The starting design is a helical minibinder of 86 residues that finds no well-defined position on its target, a DUF4440 domain-containing protein from Nostoc. Every structure and binding outcome here comes from computation, not measurement.

Target: MGASGRRYSRQYVLDEMEKRYASPEEDTWQTRDFHCLEIAAENYLVTYTLIQGTRITRRSTIWRQTPQGWKIVYHQGTVVENA

Starting design: GLKKVYKKVKALFKEVMENGGSPEALAIFMHQVGMLIQNEARRNPKKAFEKVFDFLEELAEEKAEKSEQLKQAVEAILDFLLTLLQ

In silico complex, binder last:
Amino acid sequence: MGASGRRYSRQYVLDEMEKRYASPEEDTWQTRDFHCLEIAAENYLVTYTLIQGTRITRRSTIWRQTPQGWKIVYHQGTVVENA
Amino acid sequence: GLKKVYKKVKALFKEVMENGGSPEALAIFMHQVGMLIQNEARRNPKKAFEKVFDFLEELAEEKAEKSEQLKQAVEAILDFLLTLLQ
């Protein structure tokens, strides 16, 4: 695997999420303003607003469909000032 | 609870596949499932993630004998969940 091509195991994801959320929280995270655009053959830009309590970010994810499955080739979150 | 999450995931997958399983619908499906899993795990951290992932892997294995796309979508949901930690 190349330097930037590290894959995460199921157990790693589970461990990170359990560490992050060790205590129950009443608030749910919400998404809104979903948009999906085919920006090139087999490449899809999904944008949405993610609300994490008082933290509001605009997210952009580029999914690429490959013979080996779906890959996230780009992800960016930007804080929305009027959060 | 987890029972409601499982029902929603099955319904979303069925809806996507009945409508042709377009790449756009699958990408949105992966985000919606990831969000359902994240919210359930935040509400019930006592291995809720592990149970939901066990269910998704069992579903993918059961259906993947007939659809490699579902198996690959489950792996993509794991990648999506990591983006929520950023």
């Amino acid at each position: 695997m190349g330097a930037s091509g590290r894959r995460y195991s199921r157990q790693y994801v589970l461990d990170e999420m359990e560490k992050r959320y060790a205590s129950p929280e009443e608030d749910t995270w919400q998404t809104r303003d979903f948009h999906c655009l085919e920006i090139a053959a087999e490449n899809y830009l999904v944008t949405y607003t993610l609300i994490q309590g008082t933290r509001i970010t605009r997210r952009s994810t580029i999914w690429r469909q490959t013979p080996q499955g779906w890959k996230i080739v780009y992800h960016q979150g930007t804080v929305v000032e009027n959060a | 609870g987890l029972k409601k999450v499982y029902k929603k995931v099955k319904a979303l997958f069925k809806e996507v596949m009945e409508n042709g399983g377009s790449p756009e619908a699958l990408a949105i499906f992966m985000h919606q499932v990831g969000m359902l899993i994240q919210n359930e795990a935040r509400r019930n951290p006592k291995k809720a993630f592990e149970k939901v992932f066990d269910f998704l892997e069992e579903l993918a294995e059961e259906k993947a004998e007939k659809s490699e796309q579902l198996k690959q979508a489950v792996e993509a949901i794991l990648d999506f969940l990591l983006t929520l930690l950023q």

The first round makes Glu68Pro, in the binder's fourth helix, and the predicted result is a large improvement. The binder now takes up a defined pose, yet Pro68 makes no lasting contact with the target. Proline restricts the backbone and may alter how the helix begins or bends, but the contacts do not explain the gain. This variant becomes the working design.

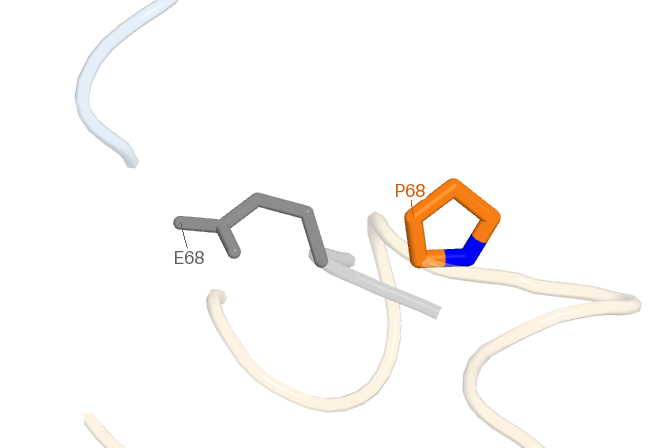
Glu68Pro, with no target residue near enough to draw; close-ups show the old side chain in gray, the new one in orange and target residues in blue. Only one of the repeated predictions is pictured each time, with dashes for its possible hydrogen bonds; the discussion ignores those that don't recur across predictions.

Following Pro45Val + Lys46Met + Phe49Lys, in the third helix, predicted binding is reduced. Pro45 lies against the target's Met17 and Glu18, whereas valine loses steady contact. Met46 settles closer on the target's Glu18. Phe49 covers the target's Arg10, Val13, Leu14 and Met17, while lysine only grazes that helix. Trading an aromatic ring for a charge over a largely nonpolar patch is a plausible cost, though no edit is isolated. All three are dropped.

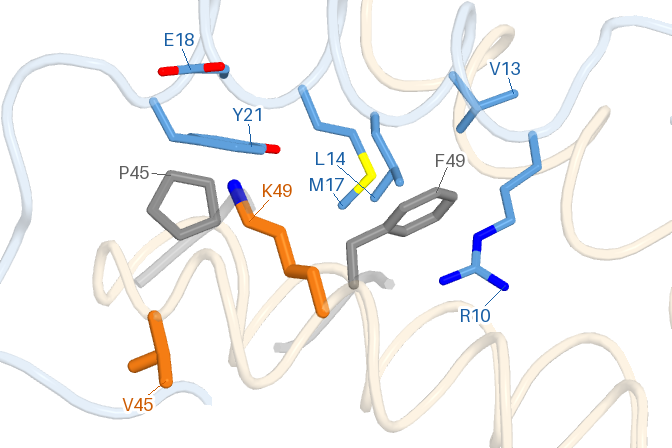
Phe49Lys and Pro45Val, with the target's Arg10, Val13, Leu14, Met17, Glu18 and Tyr21.

With Gln86Met, at the binder's C-terminus, the model gives a large loss relative to the working design. Glutamine has no stable partner on the target, and methionine merely brushes the target's Arg20. So small a change in contacts leaves the loss unexplained, and Gln86 stays.

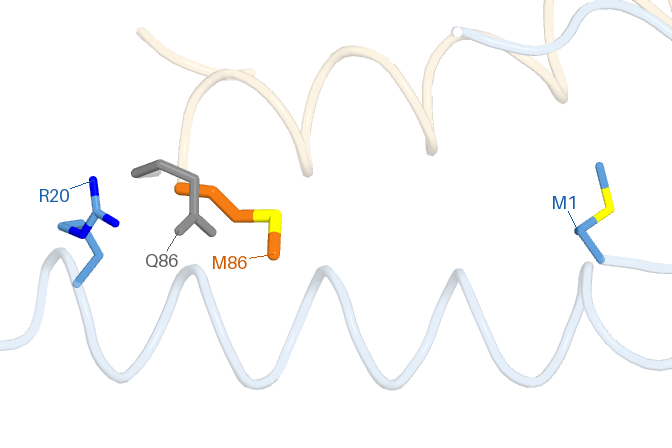
Gln86Met, with the target's Met1 and Arg20.

For Gln32Thr, in the second helix, the prediction is a major setback. Gln32 rests on the target's Phe34, and with threonine the whole binder loses its defined pose. A shorter, β-branched side chain may both fall short of the ring and sit less comfortably in a helix. Gln32 is retained.

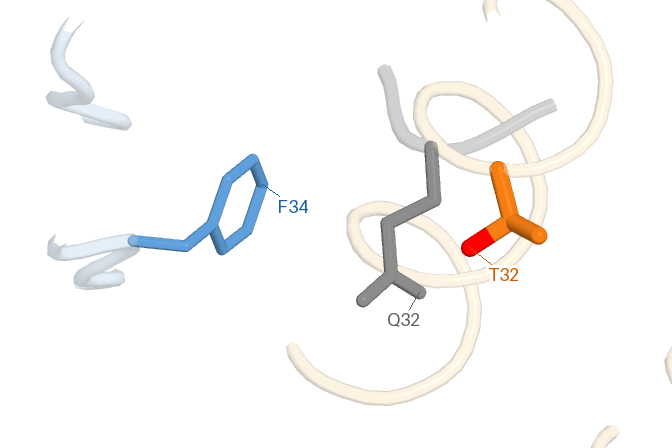
Gln32Thr, with the target's Phe34.

After Asn39Asp, further along that helix, modelled binding is sharply reduced. Both side chains lie against the target's Thr28 and Trp29 and hydrogen-bond to the Trp29 backbone. Elsewhere, binder Leu26 and Ala41 come away from the target's Trp70 and Met17, while binder Phe80 gains the target's Ile72. The binder may be seated differently, but the local contacts offer no explanation. The edit is set aside.

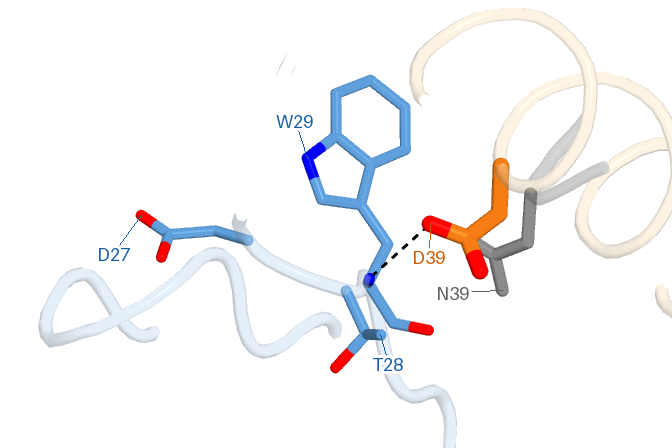
Asn39Asp, with the target's Asp27, Thr28 and Trp29.

Phe80Asn, in the fourth helix, gives a predicted gain over the working design. Phenylalanine leans on the target's Tyr48 and Trp63. Asparagine keeps Trp63, adds the target's Lys71 and Ile72, and hydrogen-bonds to the backbone of its Trp70 and Ile72. A small amide can both donate and accept hydrogen bonds, which probably suits this exposed stretch of strand. The second helix also resettles, bringing binder His31 and Met35 onto the target's Tyr48. Asn80 is carried forward.

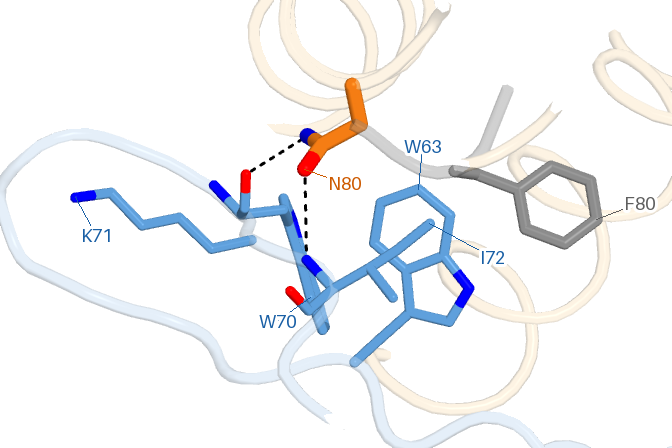
Phe80Asn, with the old binder laid onto the new pose and the target's Trp63, Trp70, Lys71 and Ile72 drawn.

The computed verdict on Phe49Tyr + Phe53Tyr + Asn80Phe is a large setback. In the third helix, Tyr49 keeps the target's Met17 but exchanges its Tyr21 for Leu14, and Tyr53 keeps the target's Arg10 but loses Val13. Phe80 touches the target's Trp63 and Ile72 without the backbone hydrogen bonds. That reversal of the previous gain probably contributes, and the added hydroxyls may fit the nonpolar patch poorly. None is kept.

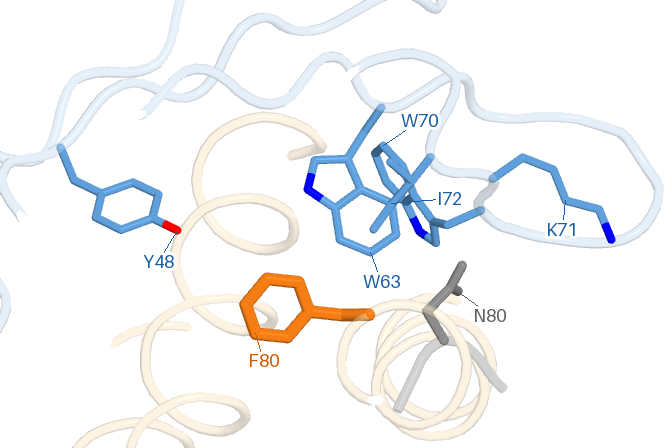
Asn80Phe, with the target's Tyr48, Trp63, Trp70, Lys71 and Ile72.

Following Asp79Gly, in the fourth helix, predicted binding is essentially unaltered. Aspartate forms a salt bridge with the target's Arg7, and glycine has no steady contact. The ion pair seems to contribute little, as is common where water competes for both charges. The working design keeps Asp79.

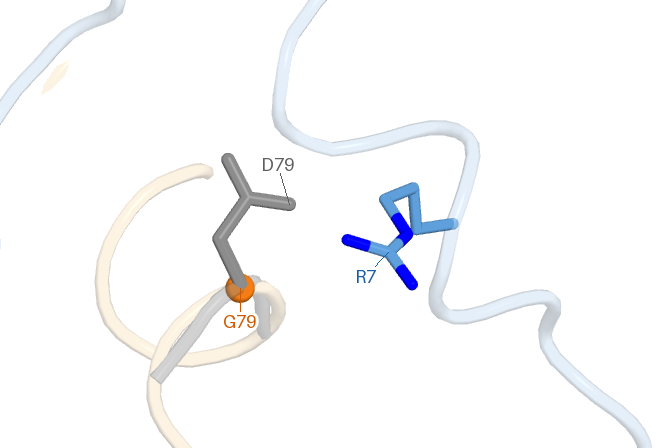
Asp79Gly, with the target's Arg7.

For Glu24Ala, early in the second helix, the model returns a gain. Glu24 touches the target's Cys36 and Tyr44 but brings its negative charge close to the target's Glu38. Alanine keeps only the Cys36 contact. Relief of charge repulsion is the likely benefit, even though binder Leu84 and Leu85 give up some packing. Ala24 joins the working design.

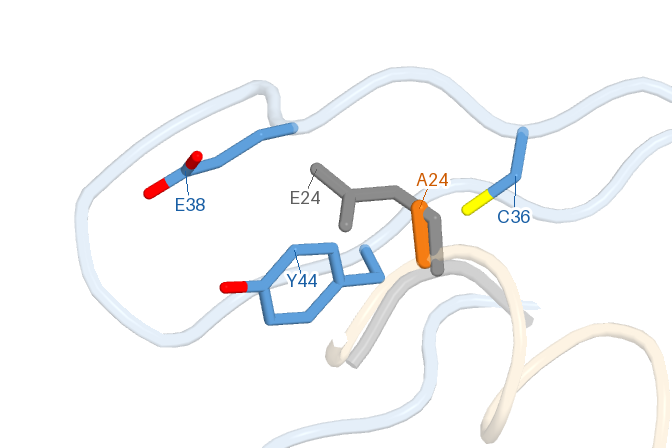
Glu24Ala, with the target's Cys36, Glu38 and Tyr44.

Asp54Ile, in the third helix, is predicted to be a neutral change. The salt bridge from Asp54 to the target's Arg10 gives way to a glancing contact. Binder Glu57 also pairs with that arginine in the working design, which may make the aspartate dispensable. The edit is not adopted.

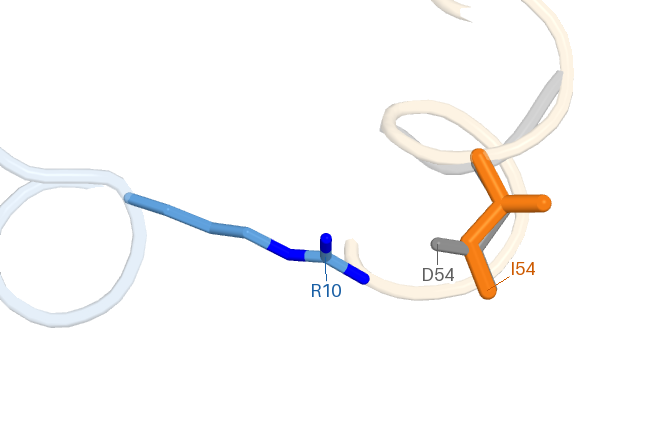
Asp54Ile, with the target's Arg10.

Following Asn80Arg, expected binding is reduced. Arginine still lies on the target's Trp63 and Ile72, but the hydrogen bonds to the backbone of Trp70 and Ile72 disappear, as does the contact with Lys71. Both arginine and phenylalanine thus miss bonds that asparagine makes, suggesting that the length and geometry of the amide matter more than polarity alone. Asn80 remains.

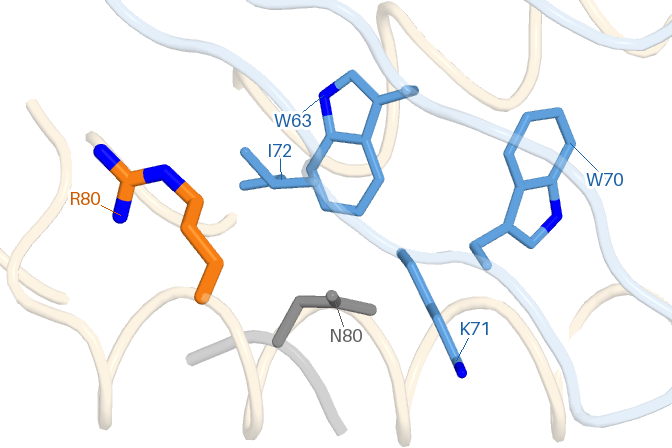
Asn80Arg, with the target's Trp63, Trp70, Lys71 and Ile72.

Asp54Phe yields a computed loss relative to the working design. Like isoleucine, phenylalanine gives up the salt bridge and only skims the target's Arg10. Since isoleucine is tolerated, the missing bridge is unlikely to be the whole cause; a bulky ring with little to rest on may be the added burden. Asp54 stays.

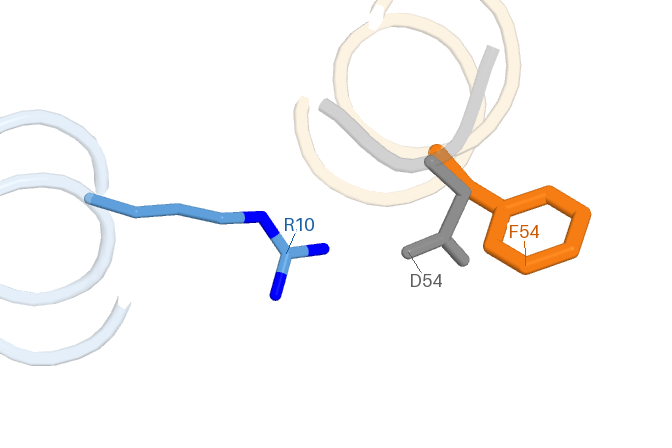
Asp54Phe, with the target's Arg10.

For Asn39Asp + Glu50Pro + Leu82His, the prediction is an improvement. Asp39 keeps the hydrogen bond to the backbone of the target's Trp29 and adds packing on Thr28. Pro50, in the third helix, preserves the contact with the target's Leu14 and the backbone hydrogen bond to its Arg10. His82, in the fourth, holds the target's Tyr8, Tyr12 and Arg20 but releases Val13, Glu16 and Met17. Nearby, binder Asp79 trades a salt bridge with the target's Arg6 for contacts with Arg7 and the Tyr8 backbone.

No single edit can take the credit. Asn39Asp alone was strongly unfavorable in an earlier design, so either its effect depends on context or its companions outweigh it. All three are carried forward.

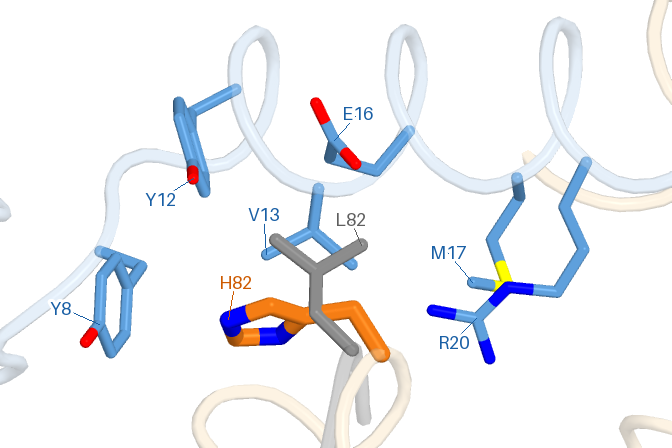
Leu82His, with the target's Tyr8, Tyr12, Val13, Glu16, Met17 and Arg20.

After His31Met, in the second helix, modelled binding is about the same. Histidine sits among the target's Phe34, Val46, Tyr48 and Thr61 and hydrogen-bonds to its Tyr48 and Trp63. Methionine loses those bonds but fills the same site and packs against Trp63 too. Nonpolar contact apparently can stand in for the polar bonds. His31 is retained.

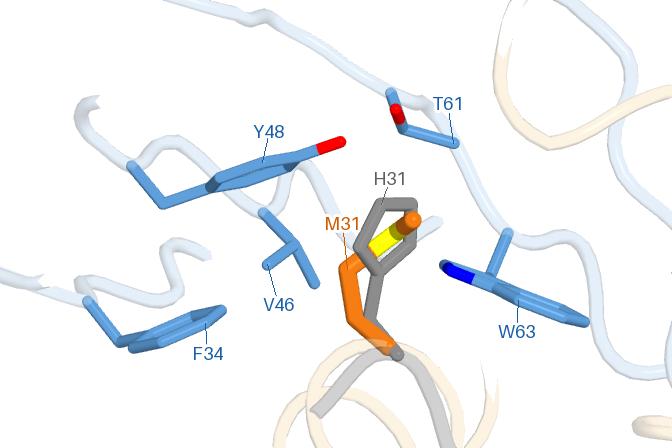
His31Met, with the target's Phe34, Val46, Tyr48, Thr61 and Trp63.

With Ala76Val, in the fourth helix, the predicted result is a loss. Alanine lies against the target's Trp70, and valine reaches Trp63 as well. The added contact does not help, perhaps because a branched side chain crowds the tryptophans or strains the helix. Ala76 stays.

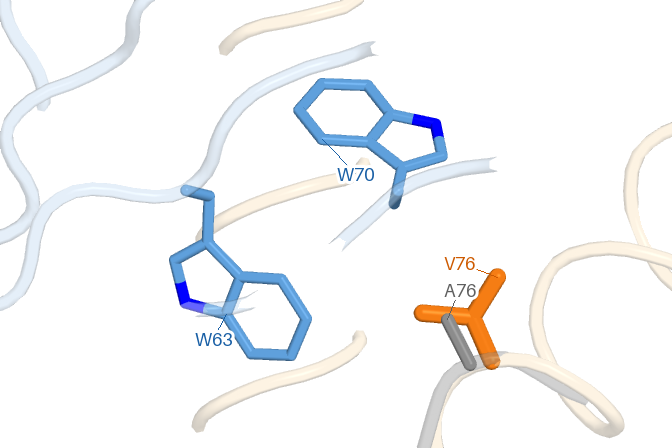
Ala76Val, with the target's Trp63 and Trp70.

His31Ser + Arg42Tyr + Glu57Asp amounts to a large predicted setback. Ser31 keeps a hydrogen bond to the target's Trp63 but vacates the site that histidine or methionine fills. Tyr42, in the second helix, still lies on the target's Tyr21 and Trp29, but lacks arginine's salt bridge to Glu25 and hydrogen bond to the Asp27 backbone. The shorter Asp57, in the third helix, pairs with the target's Arg10 but no longer with Arg6. Any of these losses could contribute, and the set is discarded.

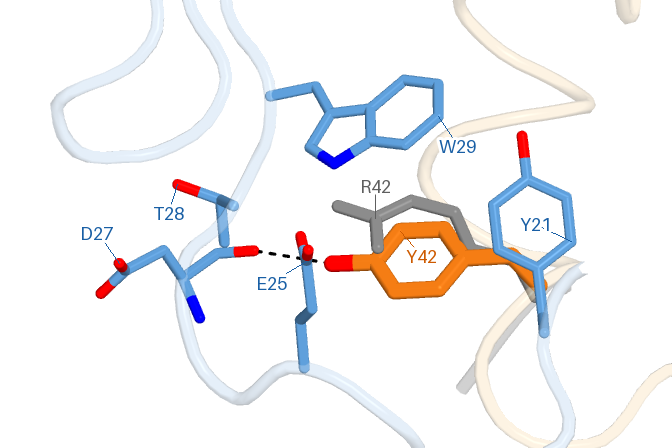
Arg42Tyr, with the target's Tyr21, Glu25, Asp27, Thr28 and Trp29.

Following Pro23Thr + Ile28Tyr + Leu85Met, computed binding is reduced. In the second helix, Thr23 keeps proline's contacts with the target's Tyr44 and Trp70, while Tyr28 holds the target's Phe34 but loses His35 and Cys36. In the binder's tail, Met85 stays on the target's Trp29 and Leu50, adds Tyr48, and meets Arg59 through a backbone hydrogen bond. Binder Ala27 and Gln32 also lose packing, so the larger tyrosine may displace the helix, though the edits cannot be separated. None is adopted.

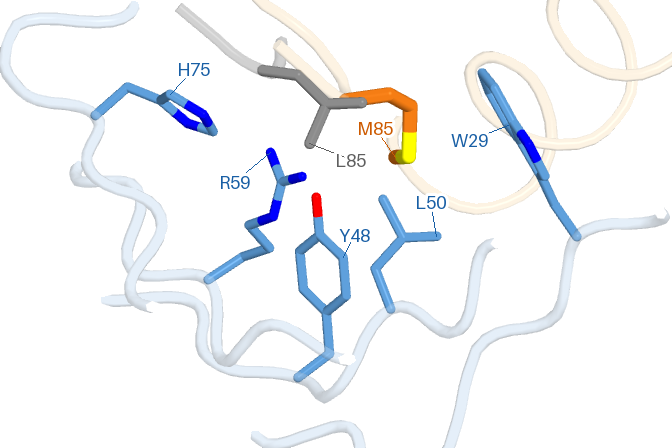
Leu85Met, with the target's Trp29, Tyr48, Leu50, Arg59 and His75.

For His82Ile, the model finds parity with the working design. Isoleucine keeps the contacts with the target's Tyr8 and Tyr12 and the backbone hydrogen bond to its Arg20, and adds Val13 and Glu16. Losses elsewhere, including the salt bridge from binder Glu57 to the target's Arg10, may offset the extra packing. His82 remains.

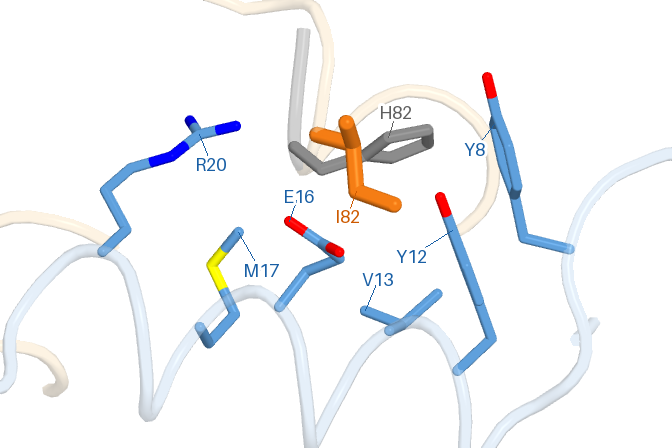
His82Ile, with the target's Tyr8, Tyr12, Val13, Glu16, Met17 and Arg20.

The best design overall carries Glu24Ala + Asn39Asp + Glu50Pro + Glu68Pro + Phe80Asn + Leu82His. It has a confidently modelled interface and is predicted to bind far better than the start.

Final design: GLKKVYKKVKALFKEVMENGGSPAALAIFMHQVGMLIQDEARRNPKKAFPKVFDFLEELAEEKAEKSPQLKQAVEAILDNLHTLLQ

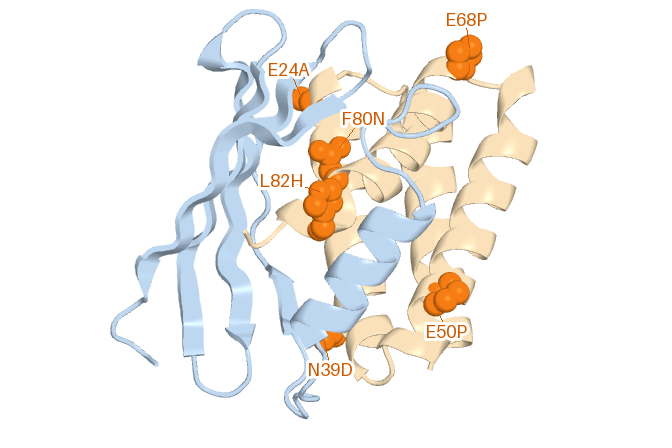
The whole final complex, with the target in pale blue, the binder in pale orange and the side chains that differ from the start as orange spheres.

Against this target, the predictions favor a binder that covers both the strands and the neighboring helix. On the strands, they favor a short amide at binder position 80 to bond with the backbone of the target's Trp70 and Ile72, and histidine or methionine at 31 to fill the site beside the target's Tyr48. Small side chains suit two positions: alanine at 76 against the target's Trp70, and alanine at 24 near its Glu38. Gln32 belongs on the target's Phe34, and Pro68 is favored despite making no steady contact.

Less certainly, since they were changed only in groups, the predictions favor binder Phe49 and Phe53 on the nonpolar face of the target's helix, Ile28 by its Phe34 and Cys36, and Arg42 reaching its Glu25. Position 82 accepts histidine or isoleucine against the target's Tyr8 and Tyr12, and the salt bridges from binder Asp54 and Asp79 each appear dispensable.

The predictions disfavor a negative charge at binder position 24, phenylalanine or arginine at 80, β-branched residues at 32 and 76, phenylalanine at 54 and, for reasons the contacts do not reveal, methionine at 86.